Biochemist: The target is aldose 1-epimerase from Lactobacillales, an enzyme that interconverts sugar anomers.

Its sequence is: MSKLMIENERLQVQILTKGAELTNIQSKIDTTEFLWQADPKYWSRHAPILFPIVGKLKNDQYQYQGKTYEMSQHGFARDMEFSVVLQESDKVRLALQYTKETLVKYPFKFLLEVEYCLQEDCLVTRYFVTNLSETVEMWFSVGAHPGFNVPIDRNAAFEDYTLELSPATQRKFIPVTQEVLLQTDQATQTEKSSFSLSRDLFKKGVLIFETPEKTQITLKSARSQKQIIMEYQTLPHLGIWSTYPAEAPFVCIEPWNGLADSFDASGLLEEKKGINRLEPQEVFTTEYCTTFLTGGK

The starting design, a 72-residue minibinder, is: GLSPRQYRRIARRIQAALRIAHFLYEQAKRRGAPPELVNALVDIIGMLLAMLRDTQKALREAEAEERRRNGS

Predicted starting complex, target first:
Amino acid sequence: MSKLMIENERLQVQILTKGAELTNIQSKIDTTEFLWQADPKYWSRHAPILFPIVGKLKNDQYQYQGKTYEMSQHGFARDMEFSVVLQESDKVRLALQYTKETLVKYPFKFLLEVEYCLQEDCLVTRYFVTNLSETVEMWFSVGAHPGFNVPIDRNAAFEDYTLELSPATQRKFIPVTQEVLLQTDQATQTEKSSFSLSRDLFKKGVLIFETPEKTQITLKSARSQKQIIMEYQTLPHLGIWSTYPAEAPFVCIEPWNGLADSFDASGLLEEKKGINRLEPQEVFTTEYCTTFLTGGK
Amino acid sequence: GLSPRQYRRIARRIQAALRIAHFLYEQAKRRGAPPELVNALVDIIGMLLAMLRDTQKALREAEAEERRRNGS
């Protein structure tokens, strides 16, 4: 396991080769650390990459072509060593390819690539999923799970922050069970696009929204000049999470190409809600951008 | 086994080849190249990545061995 660094004039970012996981997103203007630092008292990850599933499967398993496969929440990629494909001063690309061991859990010849690229005060995160099989379709999900410090600076408290989803529009909201499975039969439409952060906001678990159109999420406070702005077009689901009743000083903003199982899921991989299909030798690409503002000069 | 320096050299050469292969893949997609050419480029990228994985694993093992010898 190695730690990589990319930087430009505005930001310095560190990445672990294990999981291709961001560990630090620091301003070079004022040394602000925007990324959650994985205090094991609360949550011992920073920003895991979720593959080949997002969220939890019913009974921690799926069936494919008459065979049952075990798979724990968020899949295995976050715990695996990635190869460093390309390293530049402000850009890095990492890859995870199937192995004999992954085929036991997931019988697909996958290639997952992750690219981190700095553009001024913005971090561009790209995912590339390739089906290396010449003959067999592949079924997958991929998602981001970055945790951001809240408060971002000491001038504000957790409850002084808001999350604003733009545009202000009606969105489908899907509640979860205590096992963090989707209660799809209880989904509602909501016009609420601005959320004052409170611990109680997370009392019933992760907040899940459908985001089929271009979506921007702004984390900010009137008591601070520091903001985080996430933007994407091709990630149709959004999770927002923090701990409850524990008072962890972070919020995760989680764009996904995929969903956890619904409480009534069949268990068949090809029927899974939100699953993506990839033809032999095709490549799937998606990205999101995160801007880190200090209010500084 | 090879030294860490030798493994680093091999990895850099594979990375250079991957840079070229990725560029060619992007050009082929942009120009609407025949599927068989695009598929061949995917195969080449997959093969080069497998080689890189093995080389970087061997590099980490060689570096760990060197640290043990120098730390004792």

Where does the binder sit?

Structural biologist: In the model, two helices lie across the target's strands and adjoining loops. The site offers nonpolar V85, A95, L111 and V283 among polar and charged residues such as E81, E88, R93, Q97, E113 and Q281. Every structure here is predicted, and every effect on binding comes from a computed interface score rather than an experiment.

Biochemist: With the start as our baseline, what does R60K in the binder's second helix do?

Structural biologist: It underperforms in silico. R60 rests against the target's E81 and forms a salt bridge with it, whereas the lysine candidate cannot be placed reliably. The charge is preserved, so arginine's reach or its broad guanidinium group may matter.

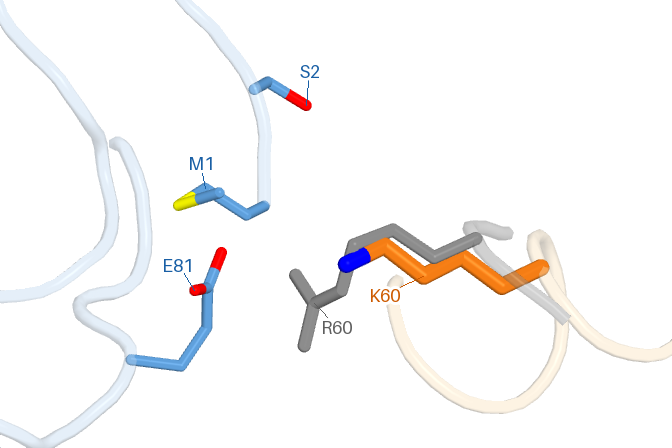
R60K near target M1, S2 and E81, with the old side chain gray, the new one orange and target residues blue. Here and below, any dashes link polar atoms that lie close in one sampled model; some don't hold up in repeat predictions, and the text doesn't count them.

Biochemist: And Q56E, a turn earlier on that helix?

Structural biologist: That candidate is inferior by the score. Q56 lies against target S83 and V84 and hydrogen-bonds to the V84 backbone. Glutamate has a similar shape but cannot donate a hydrogen bond, which may explain why no dependable pose emerges.

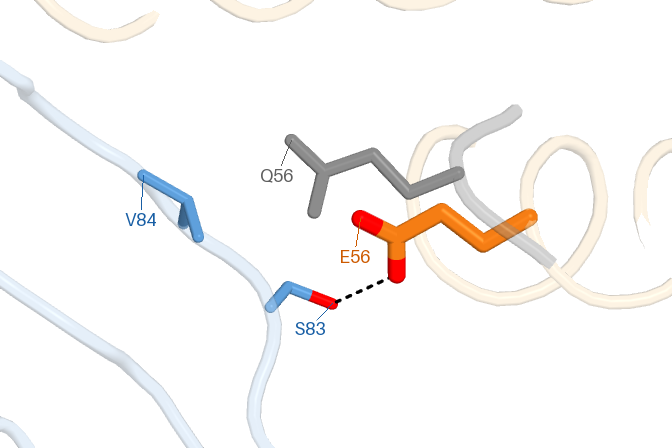
Q56E beside target S83 and V84.

Biochemist: What about R19K, in the first helix?

Structural biologist: It outperforms the start by a wide margin in silico and becomes the baseline. R19 only grazes target L86, and K19 only grazes E88. A positive charge near that glutamate is plausibly helpful, but such faint contacts don't explain so large a gain.

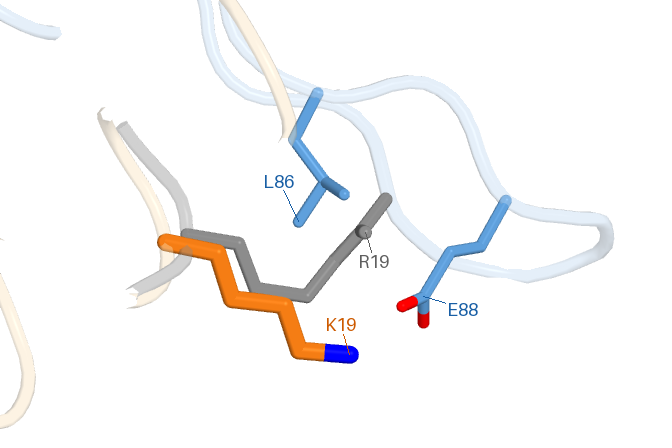
R19K with target L86 and E88.

Biochemist: How does Q15I+L49A+R60K, spanning both helices, compare?

Structural biologist: By the score it is far inferior, and its placement is uncertain. In the baseline, Q15 hydrogen-bonds to the target's V84 backbone, L49 nestles against V85, A95 and L111, and R60 pairs with E81. Isoleucine's side chain cannot hydrogen-bond and alanine fills less space than leucine, but the blame can't be divided among the changes.

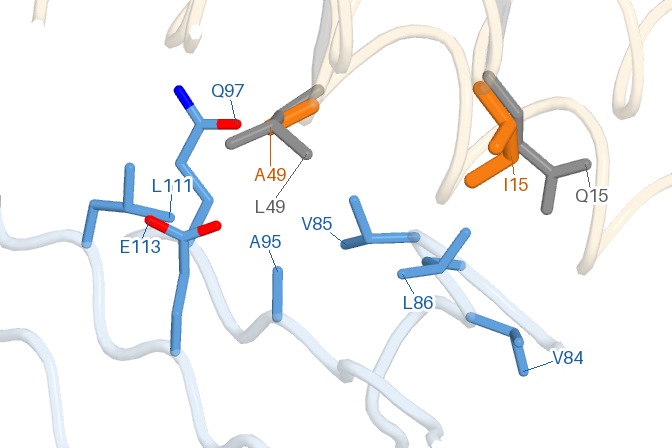
L49A and Q15I overlaid on the earlier pose, with target V84, V85, L86, A95, Q97, L111 and E113.

Biochemist: Back at position 19, what happens with K19H?

Structural biologist: The candidate underperforms heavily in silico. Lysine's light touch on target E88 gives way to a complex too uncertain to interpret. Histidine is shorter and mostly neutral, so it may offer that glutamate less attraction.

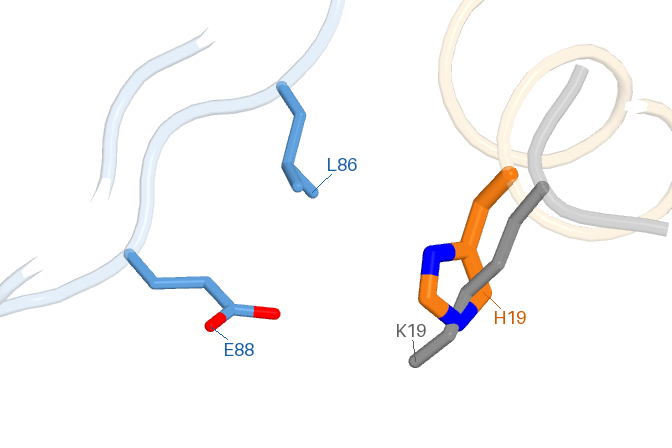
K19H near target L86 and E88.

Biochemist: And L52V+R53H+R60K, all in the second helix?

Structural biologist: It is inferior by the score, and the binder sits differently. Before, L52 touches target S83, R53 hydrogen-bonds to the Y98 backbone, and R60 pairs with E81. Afterward, V52 meets V283, H53 hydrogen-bonds to E287, and K60 to the Q233 backbone. These new partners apparently don't compensate for the old arrangement.

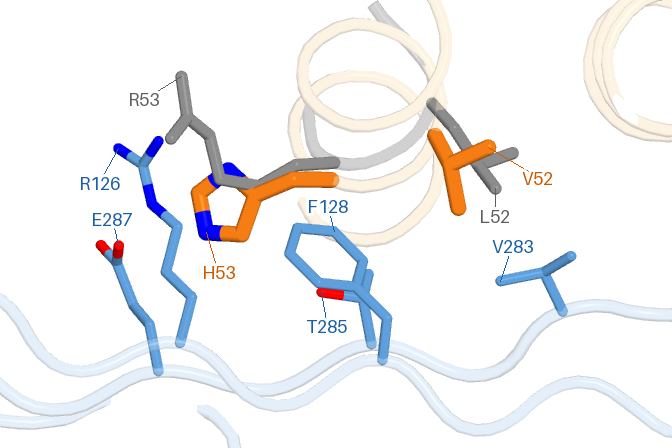
R53H and L52V, with the old binder overlaid on the new pose, near target R126, F128, V283, T285 and E287.

Biochemist: What does A50L+Q56K+R60E do on the same helix?

Structural biologist: In silico it underperforms badly, with no trustworthy pose. The baseline has A50's backbone hydrogen-bonded to target Q97, Q56 to the V84 backbone, and R60 salt-bridged to E81. Leucine could crowd a close approach and glutamate could repel E81, though neither effect is isolated here.

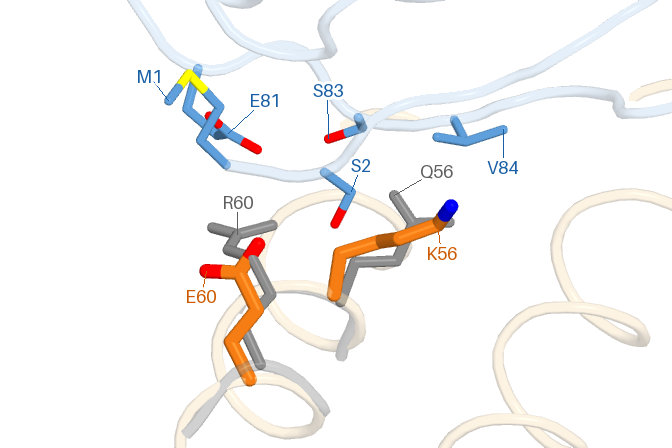
Q56K and R60E overlaid on the earlier pose, with target M1, S2, E81, S83 and V84.

Biochemist: How does Q56E fare now that the baseline carries K19?

Structural biologist: It is far inferior by the score. Q56 still hydrogen-bonds to the target's V84 backbone in this baseline, and glutamate again leaves the pose unresolved. Both backgrounds suggest a preference for the neutral amide.

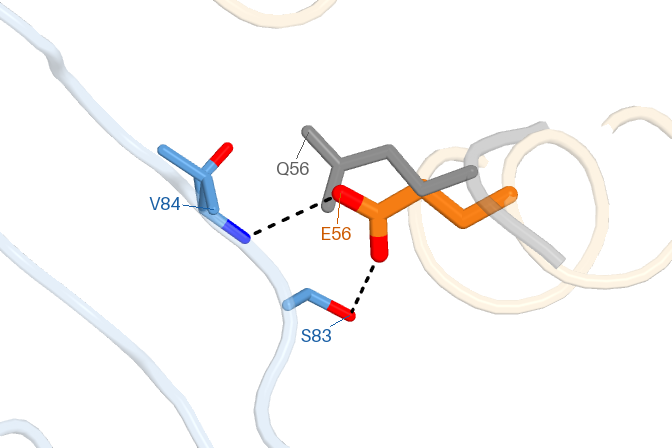
Q56E with target S83 and V84.

Biochemist: And K19N?

Structural biologist: Asparagine underperforms lysine greatly in silico and yields no reliable placement. It is uncharged and probably too short to approach target E88 as lysine does. Charge alone can't account for this position, though, since arginine also trails lysine.

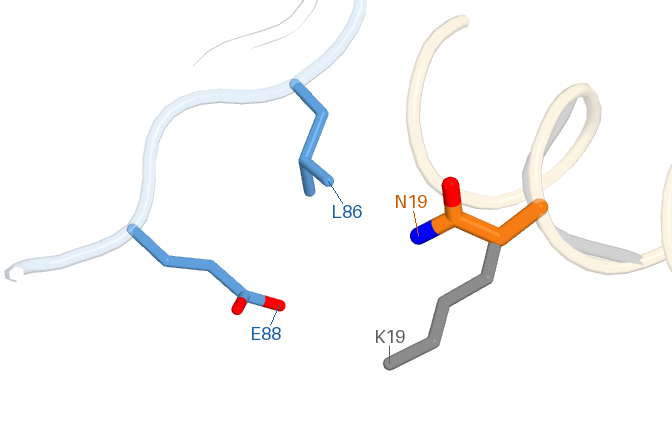
K19N overlaid on the earlier pose, beside target L86 and E88.

Biochemist: What about H22D, a turn further along the first helix?

Structural biologist: The score rates it far inferior. H22 sits at the edge of contact with target V85, R93 and E113, while the aspartate candidate has no convincing pose. Repulsion from E113 is one possible cause.

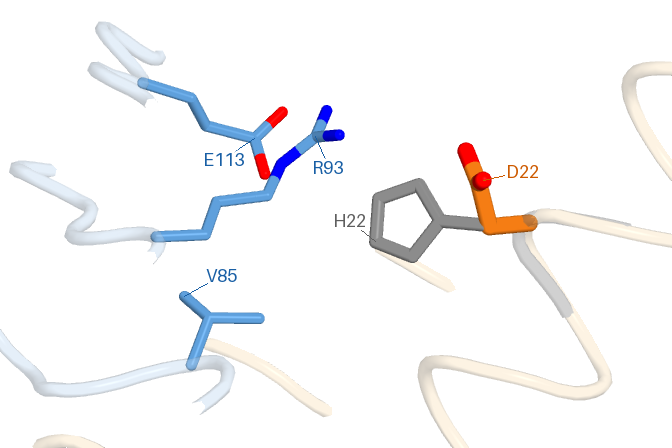
H22D overlaid on the earlier pose, with target V85, R93 and E113.

Biochemist: What comes of N39Q, early in the second helix?

Structural biologist: It strongly outperforms the baseline in silico and is carried forward with K19. N39 contacts and hydrogen-bonds to target Q281. Glutamine, one methylene longer, keeps a bond to Q281, leans on E134 and hydrogen-bonds to the L132 and E134 backbones, so reach probably helps.

Elsewhere, binder Y25 and the P35 backbone gain hydrogen bonds with Q281, K29 forms a salt bridge with E282, and D43 no longer sits near the like-charged E134. Binder Y25 and V42 lose their packing on V283 and Q281, respectively.

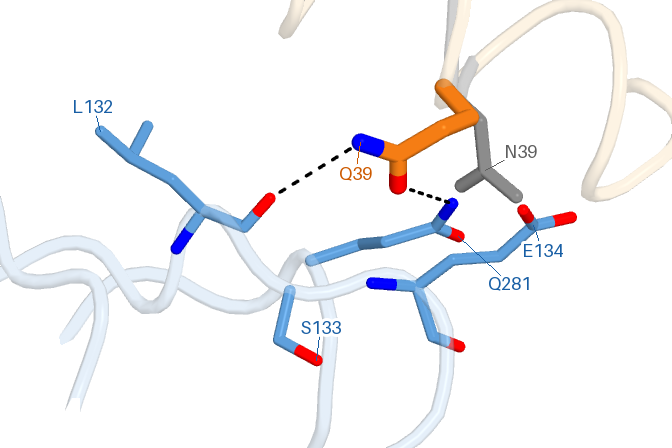
N39Q, with the old binder overlaid on the new pose, near target L132, S133, E134 and Q281.

Biochemist: And D43N, one turn along?

Structural biologist: By the score, that candidate is far inferior. Neither side chain holds a steady contact with the target, and binder Q39 gains packing against target Q281. The contacts don't explain the drop.

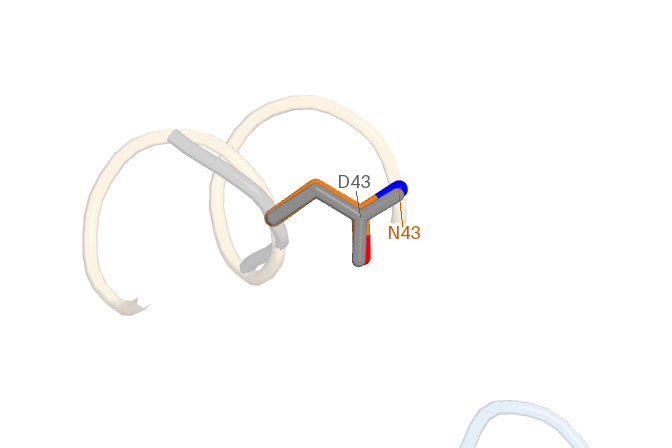
D43N, with no target residue close enough to draw.

Biochemist: How about P35K+D43N+L49V, all on that helix?

Structural biologist: This combination is superior by the score and becomes the baseline. K35 loses proline's backbone hydrogen bond to target Q281 and finds no lasting partner, while N43 now bonds to Q281. V49 keeps leucine's contacts with Q97 and L111 and adds A95.

On the first helix, L18 settles against target V85, K19 forms a salt bridge with E88, and H22 rests on R93. Binder Y25 and V38 give up their Q281 interactions, and K29 its bridge to E282. The smaller valine might let the helices reseat, but no change earns individual credit. Given how D43N fares alone, context seems important.

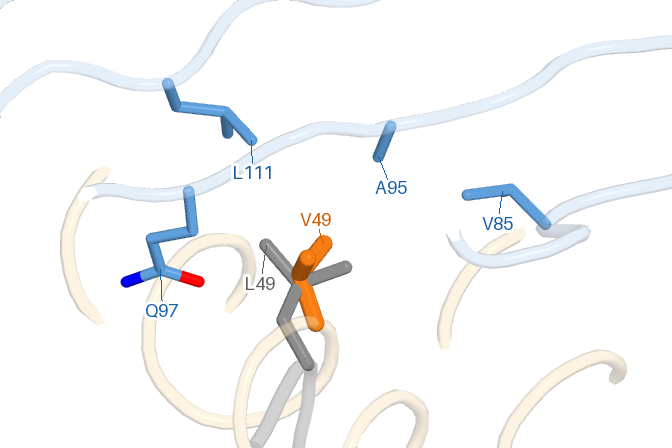
L49V among target V85, A95, Q97 and L111.

Biochemist: What does H22K do in this background?

Structural biologist: It underperforms in silico. H22 now hydrogen-bonds to both R93 and E113 on the target. Lysine makes a salt bridge with E113 but puts positive charge beside R93. Binder K29 regains E282 and N43 bonds to E134, while V49 loses A95. A mostly neutral ring seems better suited to lying between opposite charges, which also fits the aspartate result.

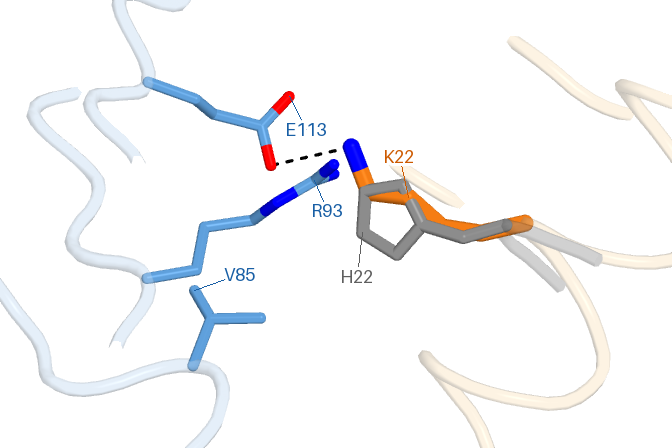
H22K beside target V85, R93 and E113.

Biochemist: And Q15H+L52Q+R53L, across both helices?

Structural biologist: It is far inferior by the score, and its pose is uncertain. Baseline Q15 and R53 hydrogen-bond to the target backbone at V84 and Y98, respectively, while L52 covers S83 and V85. The changes could disturb those bonds and put a polar amide against V85, but their effects can't be separated.

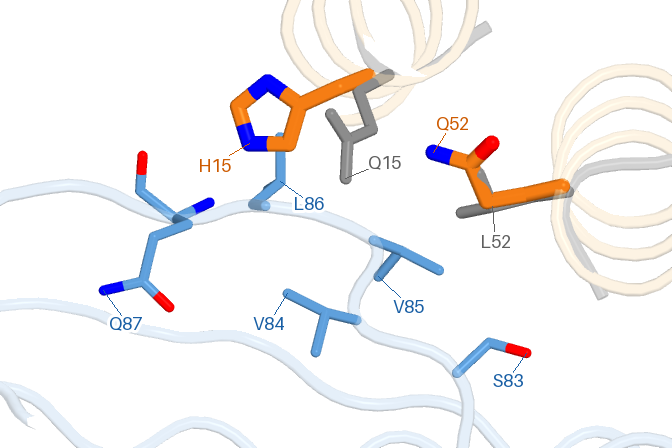
Q15H and L52Q with target S83, V84, V85, L86 and Q87.

Biochemist: Which candidate comes out best overall?

Structural biologist: The one carrying R19K+P35K+N39Q+D43N+L49V. It far outperforms the start in silico, and its interface is predicted with confidence.

Its sequence is: GLSPRQYRRIARRIQAALKIAHFLYEQAKRRGAPKELVQALVNIIGMLVAMLRDTQKALREAEAEERRRNGS

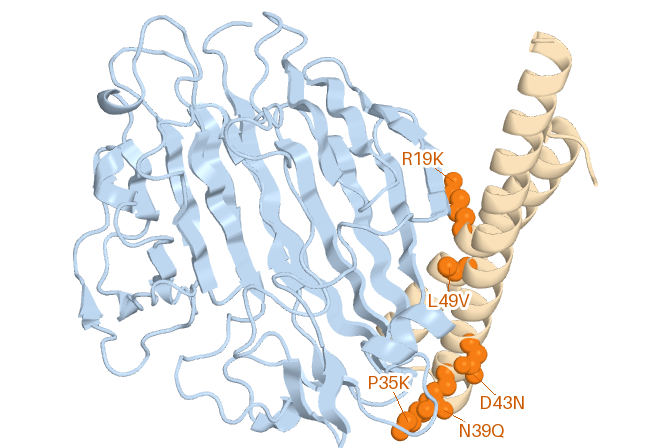
The whole final complex, with the target pale blue, the binder pale orange and side chains that differ from the start as orange spheres.

Biochemist: So what does this target want from a binder?

Structural biologist: The predictions favor a nonpolar center: binder L18 and L52 on target V85, and V49 on A95, Q97 and L111, with Y25 on V283 to the side. Small G46 and A50 offer their backbones to Q97. Around them, long polar side chains reach the target backbone, Q15 and Q56 at V84 and R53 at Y98. Binder Q39, V42 and N43 gather at Q281, with glutamine preferred to asparagine at 39 and N43 supported only in combination.

They also favor lysine at 19 facing E88, arginine at 60 facing E81, and histidine at 22 between R93 and E113. They argue against glutamate at 56, aspartate or lysine at 22, and shorter neutral residues at 19, and against treating lysine and arginine as interchangeable.